# Designing a minibinder for a Streptomyces nucleoside deaminase

The target is a nucleoside deaminase from an unclassified Streptomyces.

Target sequence: MDEDRARSWLATALDEARAGLREGGVPIGAALYGADGRLLGRGHNRRVQDGDPSAHAETAAFRDAGRQRSYRGTTMVTTLSPRWYRSGPVRRFGISRVVAGEAETFRGGHDRLAGHGVGVLVLDDPACVALVREFVAARPEPWNEDTGQEWGPGP

Starting binder: SLDLDFDFDFDFKDDIYPYLDLLKYAHKLFREVAKLGSLEEKTKYFRMTIRGLKKLLDEEDVEYMVKDAAENLPKELRKTAFKVFKEVFAE

Co-folded model of the target and the binder:
């Protein structure tokens, strides 16, 4: 995948993450791009805003995109590498690629996704890292709840 | 009172919305199970829930949903939910 394109797409997800932060929520954003490079949907984590622990950033992007005839050739872009069990729709619906802005503040399940033939790119974006660190410093309880750190060794 | 309904009419081939709605429902059910009085009763309803998911999804998707839905439960209930998951898929 072209890194300049991936970073441009990540900017959309990062805008969502910042919107989530301004709302007082967990600052994780996502965007779904079609095979033709068109933005299909975008969203951010709404655990706090909606009181809904299933309201992950990628879930919001999927709902915003609406129904797709096929997810083949699509790319899910997230500001943070998701836990492997939050990537169920990626596996189930055959999403072709995942781009994660960072995996530093939380080591996600992207390696398990690669084992299912999903293309994975981690950009190590400093803005994504800084945003999460700012939130965790201010509000560690919502962060710990969302990431499920109590499952022991990571995904 | 706890009223579990697994009569979902799901067609997951080309539609992500039923999948996402099921995930949200699993979270709701797990929260309600956690309110039950005894570990035996909680275990029984975890099993009913996970058997319901098994009828709709493959093992890996059920594992995804069980771990995601149990994430906010007390540690012992998370362990119970996953133990029940393993038992259901060993049947």

All structures and binding outcomes here are computed predictions, not measurements.

## Round 1: Lys67Met

The Lys67Met mutant looks like a predicted improvement and becomes the baseline. Both side chains, on the binder's third helix, lie against target Trp84, Tyr85 and Trp151. Methionine probably suits these aromatic neighbours because it offers a similar reach without a charge to bury.

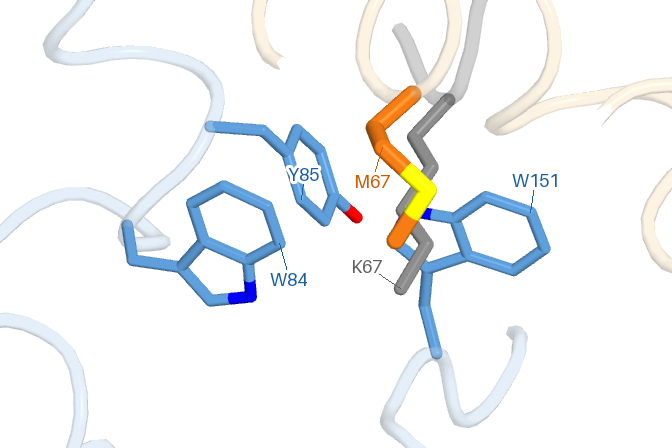
Lys67Met beside target Trp84, Tyr85 and Trp151, with the old side chain gray, the new one orange and target residues blue. Each close-up shows one of several predicted models, with close polar atoms joined by dashes; only those that persist from model to model count as bonds in the text.

## Round 2: Tyr19Val and Tyr64Ile

Swapping in Tyr19Val and Tyr64Ile is expected to weaken binding, so both tyrosines stay. On the first helix, valine keeps target Phe93 but loses Pro89 and Arg92. On the third, isoleucine trades target Ser87 and Arg112 for Arg91. Smaller side chains may cover this surface poorly, though either replacement could be responsible.

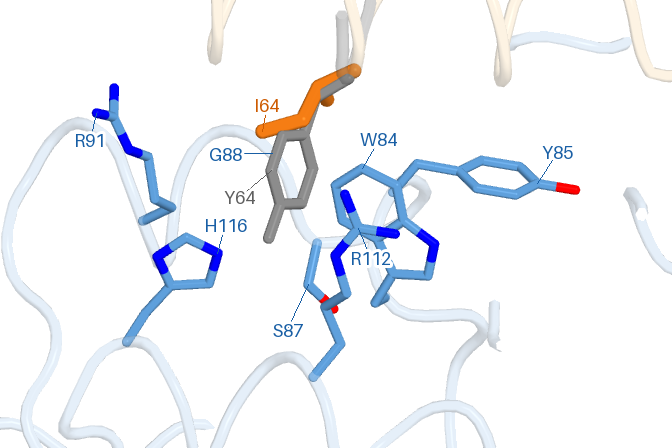
Tyr64Ile with target Trp84, Tyr85, Ser87, Gly88, Arg91 and Arg112.

## Round 3: Asp21Asn

Asp21Asn makes no real difference to predicted binding, and the baseline stands. The salt bridge from the first helix to target Arg63 becomes a hydrogen bond, suggesting that a neutral polar partner suffices.

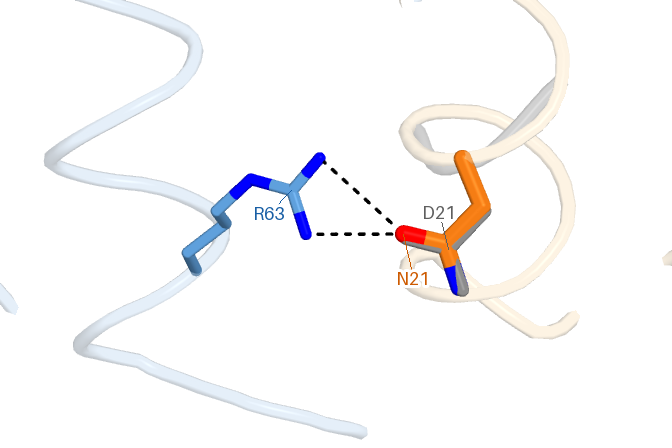
Asp21Asn with target Arg63.

## Round 4: Asp68Tyr

With Asp68Tyr, the binder is modelled to bind about as strongly as the baseline, which is retained. Tyrosine gives up aspartate's hydrogen bond to target His56 but still touches that residue, reaches Arg86 and hydrogen-bonds to the Ser54 backbone. The gains and losses appear to cancel.

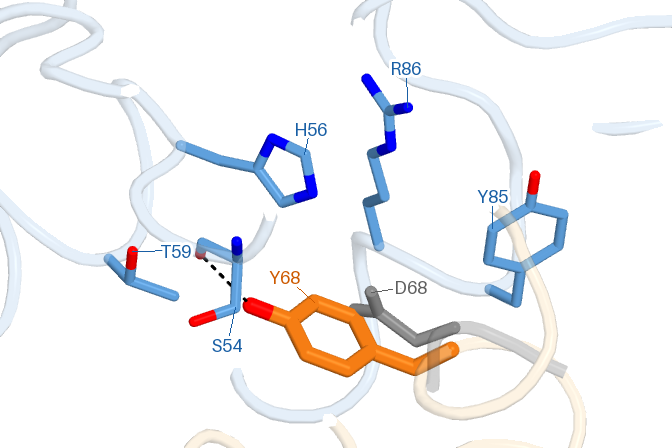
Asp68Tyr with target Ser54, His56 and Arg86.

## Round 5: Asp61Glu and Arg78Ala

The Asp61Glu, Arg78Ala mutant looks like a predicted step backward and is dropped. Glutamate preserves the salt bridges to target Arg91 and Arg92. Alanine, on the fourth helix, still meets target Trp151 but loses arginine's contact and hydrogen bond with Gln149. That loss is a plausible cause, but neither replacement is tested alone.

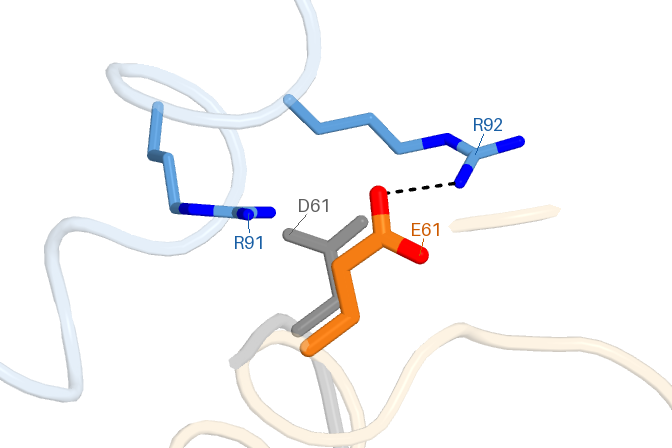
Asp61Glu with target Arg91 and Arg92.

## Round 6: Lys75Gln

Swapping in Lys75Gln should leave an equally good binder, by prediction, and lysine stays. Neither side chain at this fourth-helix position makes lasting contact with the target, which probably explains the indifference.

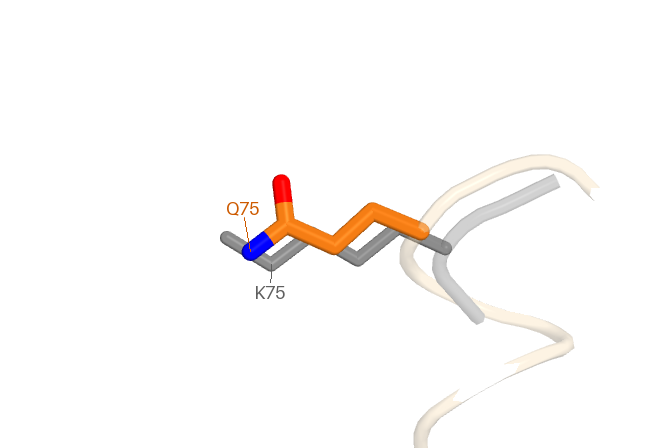
Lys75Gln, with no target residue near enough to draw.

## Round 7: Tyr17Leu and Pro18Asp

Together, Tyr17Leu and Pro18Asp improve predicted binding, and both enter the baseline. Leucine remains against target Arg63 and Gly66 while losing tyrosine's hydrogen bond to the Arg63 backbone. Position 18 has no sustained target contact in either form.

Nearby, binder Ile16 gains target Tyr71 and Pro89, and binder Tyr19 gains Gly88. The start of the first helix may settle more snugly, but the credit belongs to the pair.

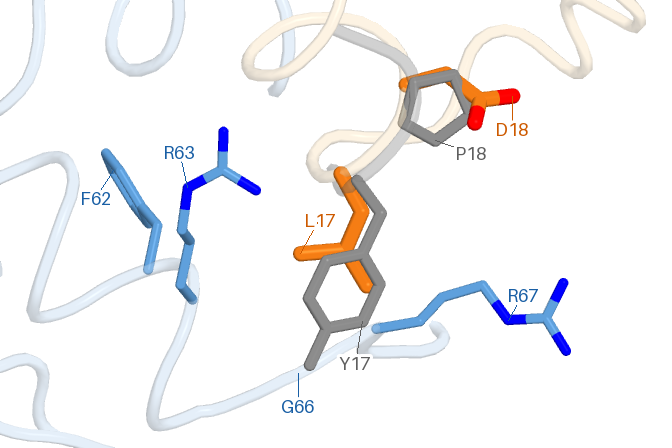
Tyr17Leu and Pro18Asp near target Phe62, Arg63, Gly66 and Arg67.

## Round 8: Tyr19Met

With Tyr19Met, the binder is modelled to bind more weakly than the baseline, so tyrosine remains. Methionine keeps target Arg92 and Phe93 but loses Gly88 and Pro89. Valine also lost Pro89 in round 2, suggesting that a broad ring spans this patch better than an aliphatic chain.

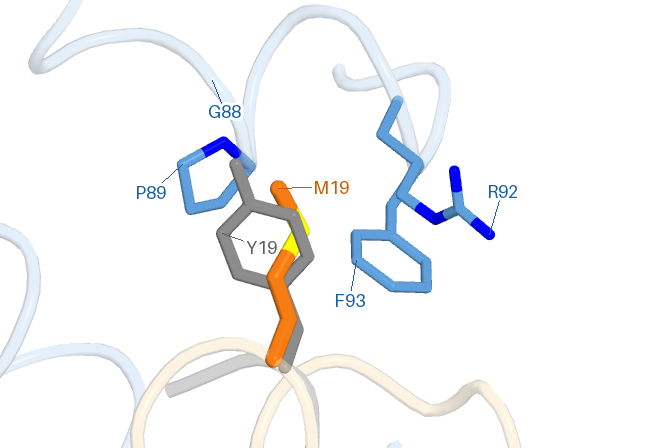
Tyr19Met with target Gly88, Pro89, Arg92 and Phe93.

## Round 9: Leu20Glu and Glu71Phe

The Leu20Glu, Glu71Phe mutant looks like a large predicted step backward and is discarded. In the baseline, binder Leu20 nestles against target Thr59 and Arg63, while binder Glu71 forms salt bridges with Arg83 and Arg86 and hydrogen-bonds to Tyr85. The variant cannot be placed reliably, so its contacts are unknown. Burying a charge at position 20 could be costly, as could the rigid ring at 71.

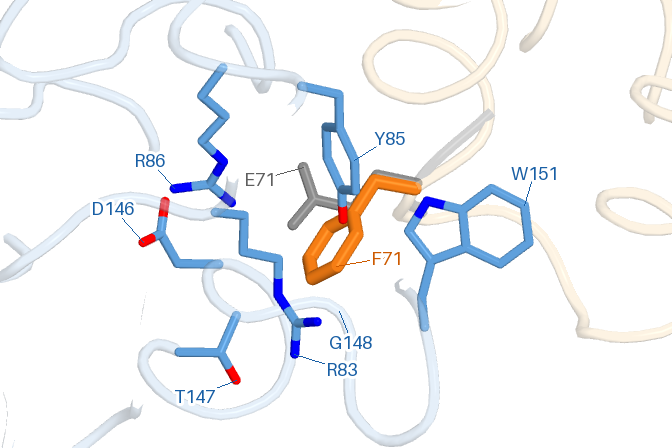
Glu71Phe, overlaid on the earlier design's pose, near target Arg83, Tyr85, Arg86 and Trp151.

## Round 10: Glu71Met

Swapping in Glu71Met is expected to leave binding about the same, and glutamate stays. Methionine sacrifices the salt bridges and the hydrogen bond to target Tyr85, yet still lies against that ring and reaches Gly148, Gly152 and Pro153. Nonpolar contact can apparently compensate at this third-helix position.

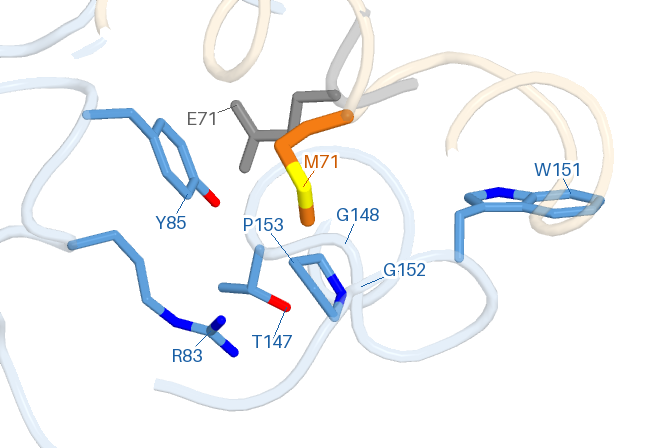
Glu71Met with target Tyr85, Gly148, Gly152 and Pro153.

## Round 11: Met48Glu and Asp68Glu

Met48Glu with Asp68Glu makes predicted binding far worse, and neither is kept. Glu68 retains the hydrogen bond to target His56 and trades contact with Tyr85 for a salt bridge to Arg86, which hardly explains the drop. Position 48, on the second helix, has no lasting target contact either way. A charge there might disturb the binder's fold, but this pair cannot establish that.

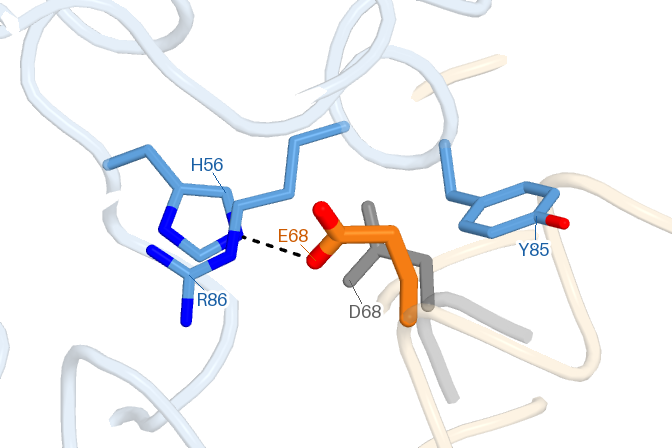
Asp68Glu with target His56, Tyr85 and Arg86.

## Round 12: Leu23Tyr

With Leu23Tyr, the binder is modelled to bind less well than the baseline, so leucine stays. Leucine rests against target Ser54, whereas tyrosine only grazes Ser54 and His56. Binder Lys24 also loses its close fit against target Asp52, suggesting that the larger ring sits awkwardly on the first helix.

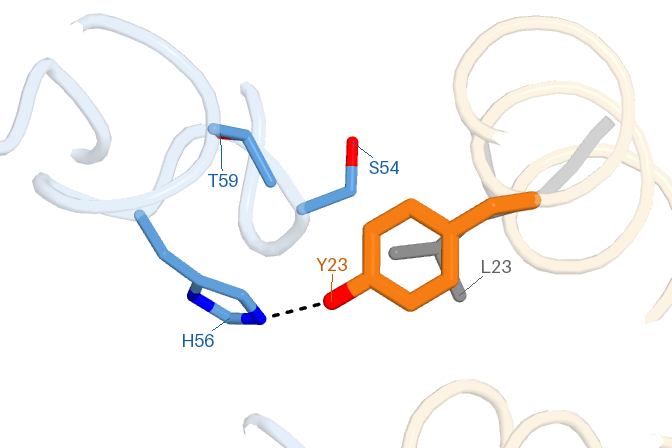
Leu23Tyr with target Ser54, His56 and Thr59.

## Round 13: Asn72Asp

The Asn72Asp mutant looks like a predicted improvement and becomes the baseline. In the loop after the third helix, asparagine hydrogen-bonds to target Arg47 and the Glu145 backbone. Aspartate loses the backbone bond but forms a salt bridge with Arg47. Adding a complementary charge with almost no change in shape is the likely benefit.

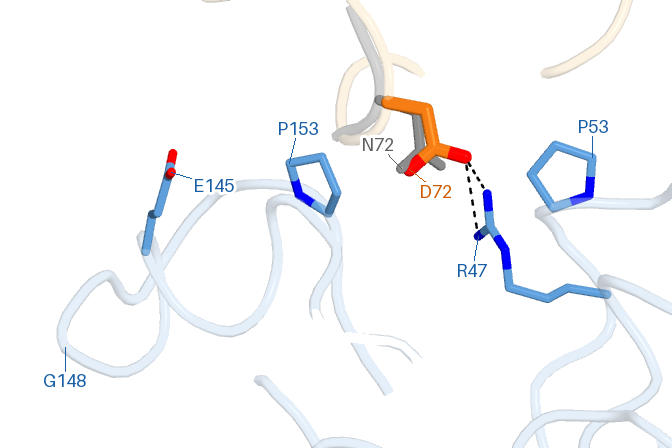
Asn72Asp with target Arg47, Pro53 and Glu145.

## Round 14: Arg31Met

Swapping in Arg31Met is expected to leave a weaker binder, so arginine stays. Arginine reaches from the first helix to target Pro53, while methionine finds no stable partner. Binder Leu23 also loses target Ser54, so this edge of the interface may loosen.

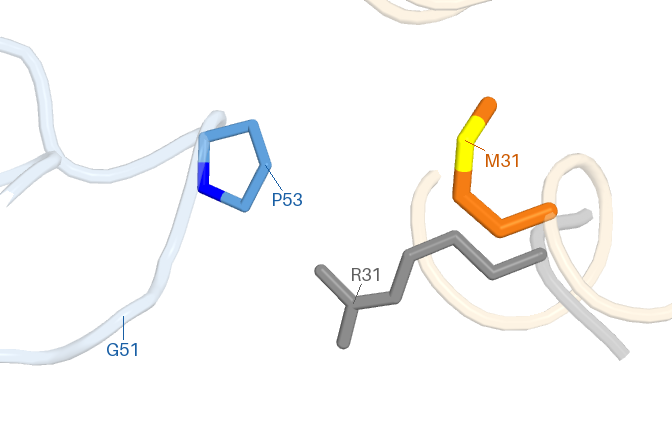
Arg31Met near target Gly51 and Pro53.

## Round 15: Asp15Pro and Glu71Leu

Asp15Pro with Glu71Leu sharply worsens predicted binding, and both are dropped. Proline, in the loop before the first helix, loses the salt bridge to target Arg67 and touches Phe93 instead. Leucine stays beside target Tyr85 and meets Thr147 and Gly148, but loses the Tyr85 hydrogen bond and Arg86 salt bridge. Methionine's earlier tolerance at 71 casts some suspicion on the proline, although leucine's branched shape could also matter.

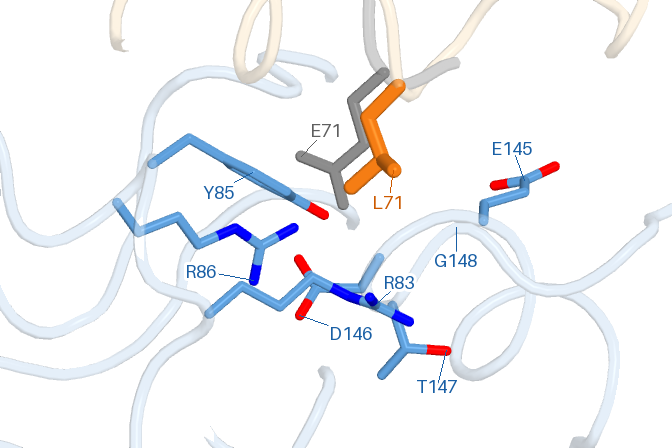
Glu71Leu with target Tyr85, Arg86, Thr147 and Gly148.

## Round 16: Glu71Arg

With Glu71Arg, the binder is modelled to bind more weakly than the baseline, which stands. Arginine hydrogen-bonds to the target's Asp146 backbone but gives up Tyr85, Arg86 and Gly152. Unlike glutamate or methionine, it brings positive charge toward target arginines, and repulsion may steer it away from Tyr85.

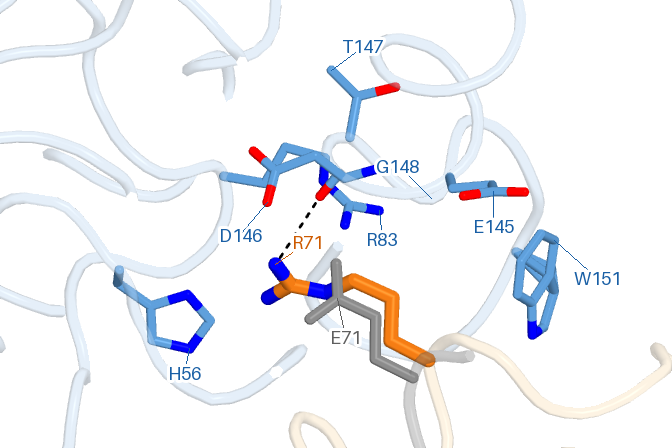
Glu71Arg near target Arg83, Asp146 and Trp151.

## The best design

The best design comes from round 13 and carries Tyr17Leu, Pro18Asp, Lys67Met and Asn72Asp. It is predicted to bind far better than the starting binder, with a confidently modelled interface.

Final binder: SLDLDFDFDFDFKDDILDYLDLLKYAHKLFREVAKLGSLEEKTKYFRMTIRGLKKLLDEEDVEYMVMDAAEDLPKELRKTAFKVFKEVFAE

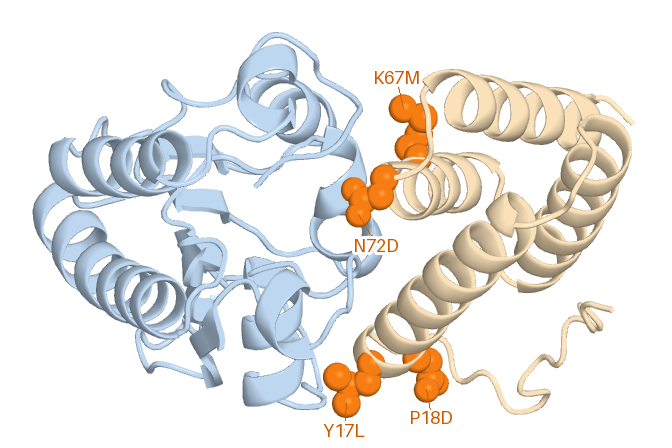
The final complex, with the target pale blue, the binder pale orange and the side chains that differ from the start as orange spheres.

## What this target wants from a binder

The predictions favor nonpolar and aromatic contacts from the binder's first and third helices. Binder Met67 suits target Trp84, Tyr85 and Trp151, and binder Tyr19 spans target Gly88, Pro89, Arg92 and Phe93. Binder Leu23 and Arg31 hold the edge at target Ser54 and Pro53. Ile16, Leu20 and Tyr64 also sit in the interface, though none is tested alone, and Leu17 and Asp18 are favored as a pair.

Around these contacts, the models place binder acids opposite target arginines: Asp15 at Arg67, Glu60 and Asp61 at Arg91, Glu71 at Arg86 and, with the clearest support, Asp72 at Arg47. Not every charge is needed, since the binder tolerates Asn21, Tyr68, Met71 or Gln75.

The predictions disfavor methionine at binder positions 19 and 31, tyrosine at 23 and arginine at 71. The largest predicted losses come from Leu20Glu with Glu71Phe, Met48Glu with Asp68Glu, and Asp15Pro with Glu71Leu, so these combinations are best avoided, with the blame within each unresolved.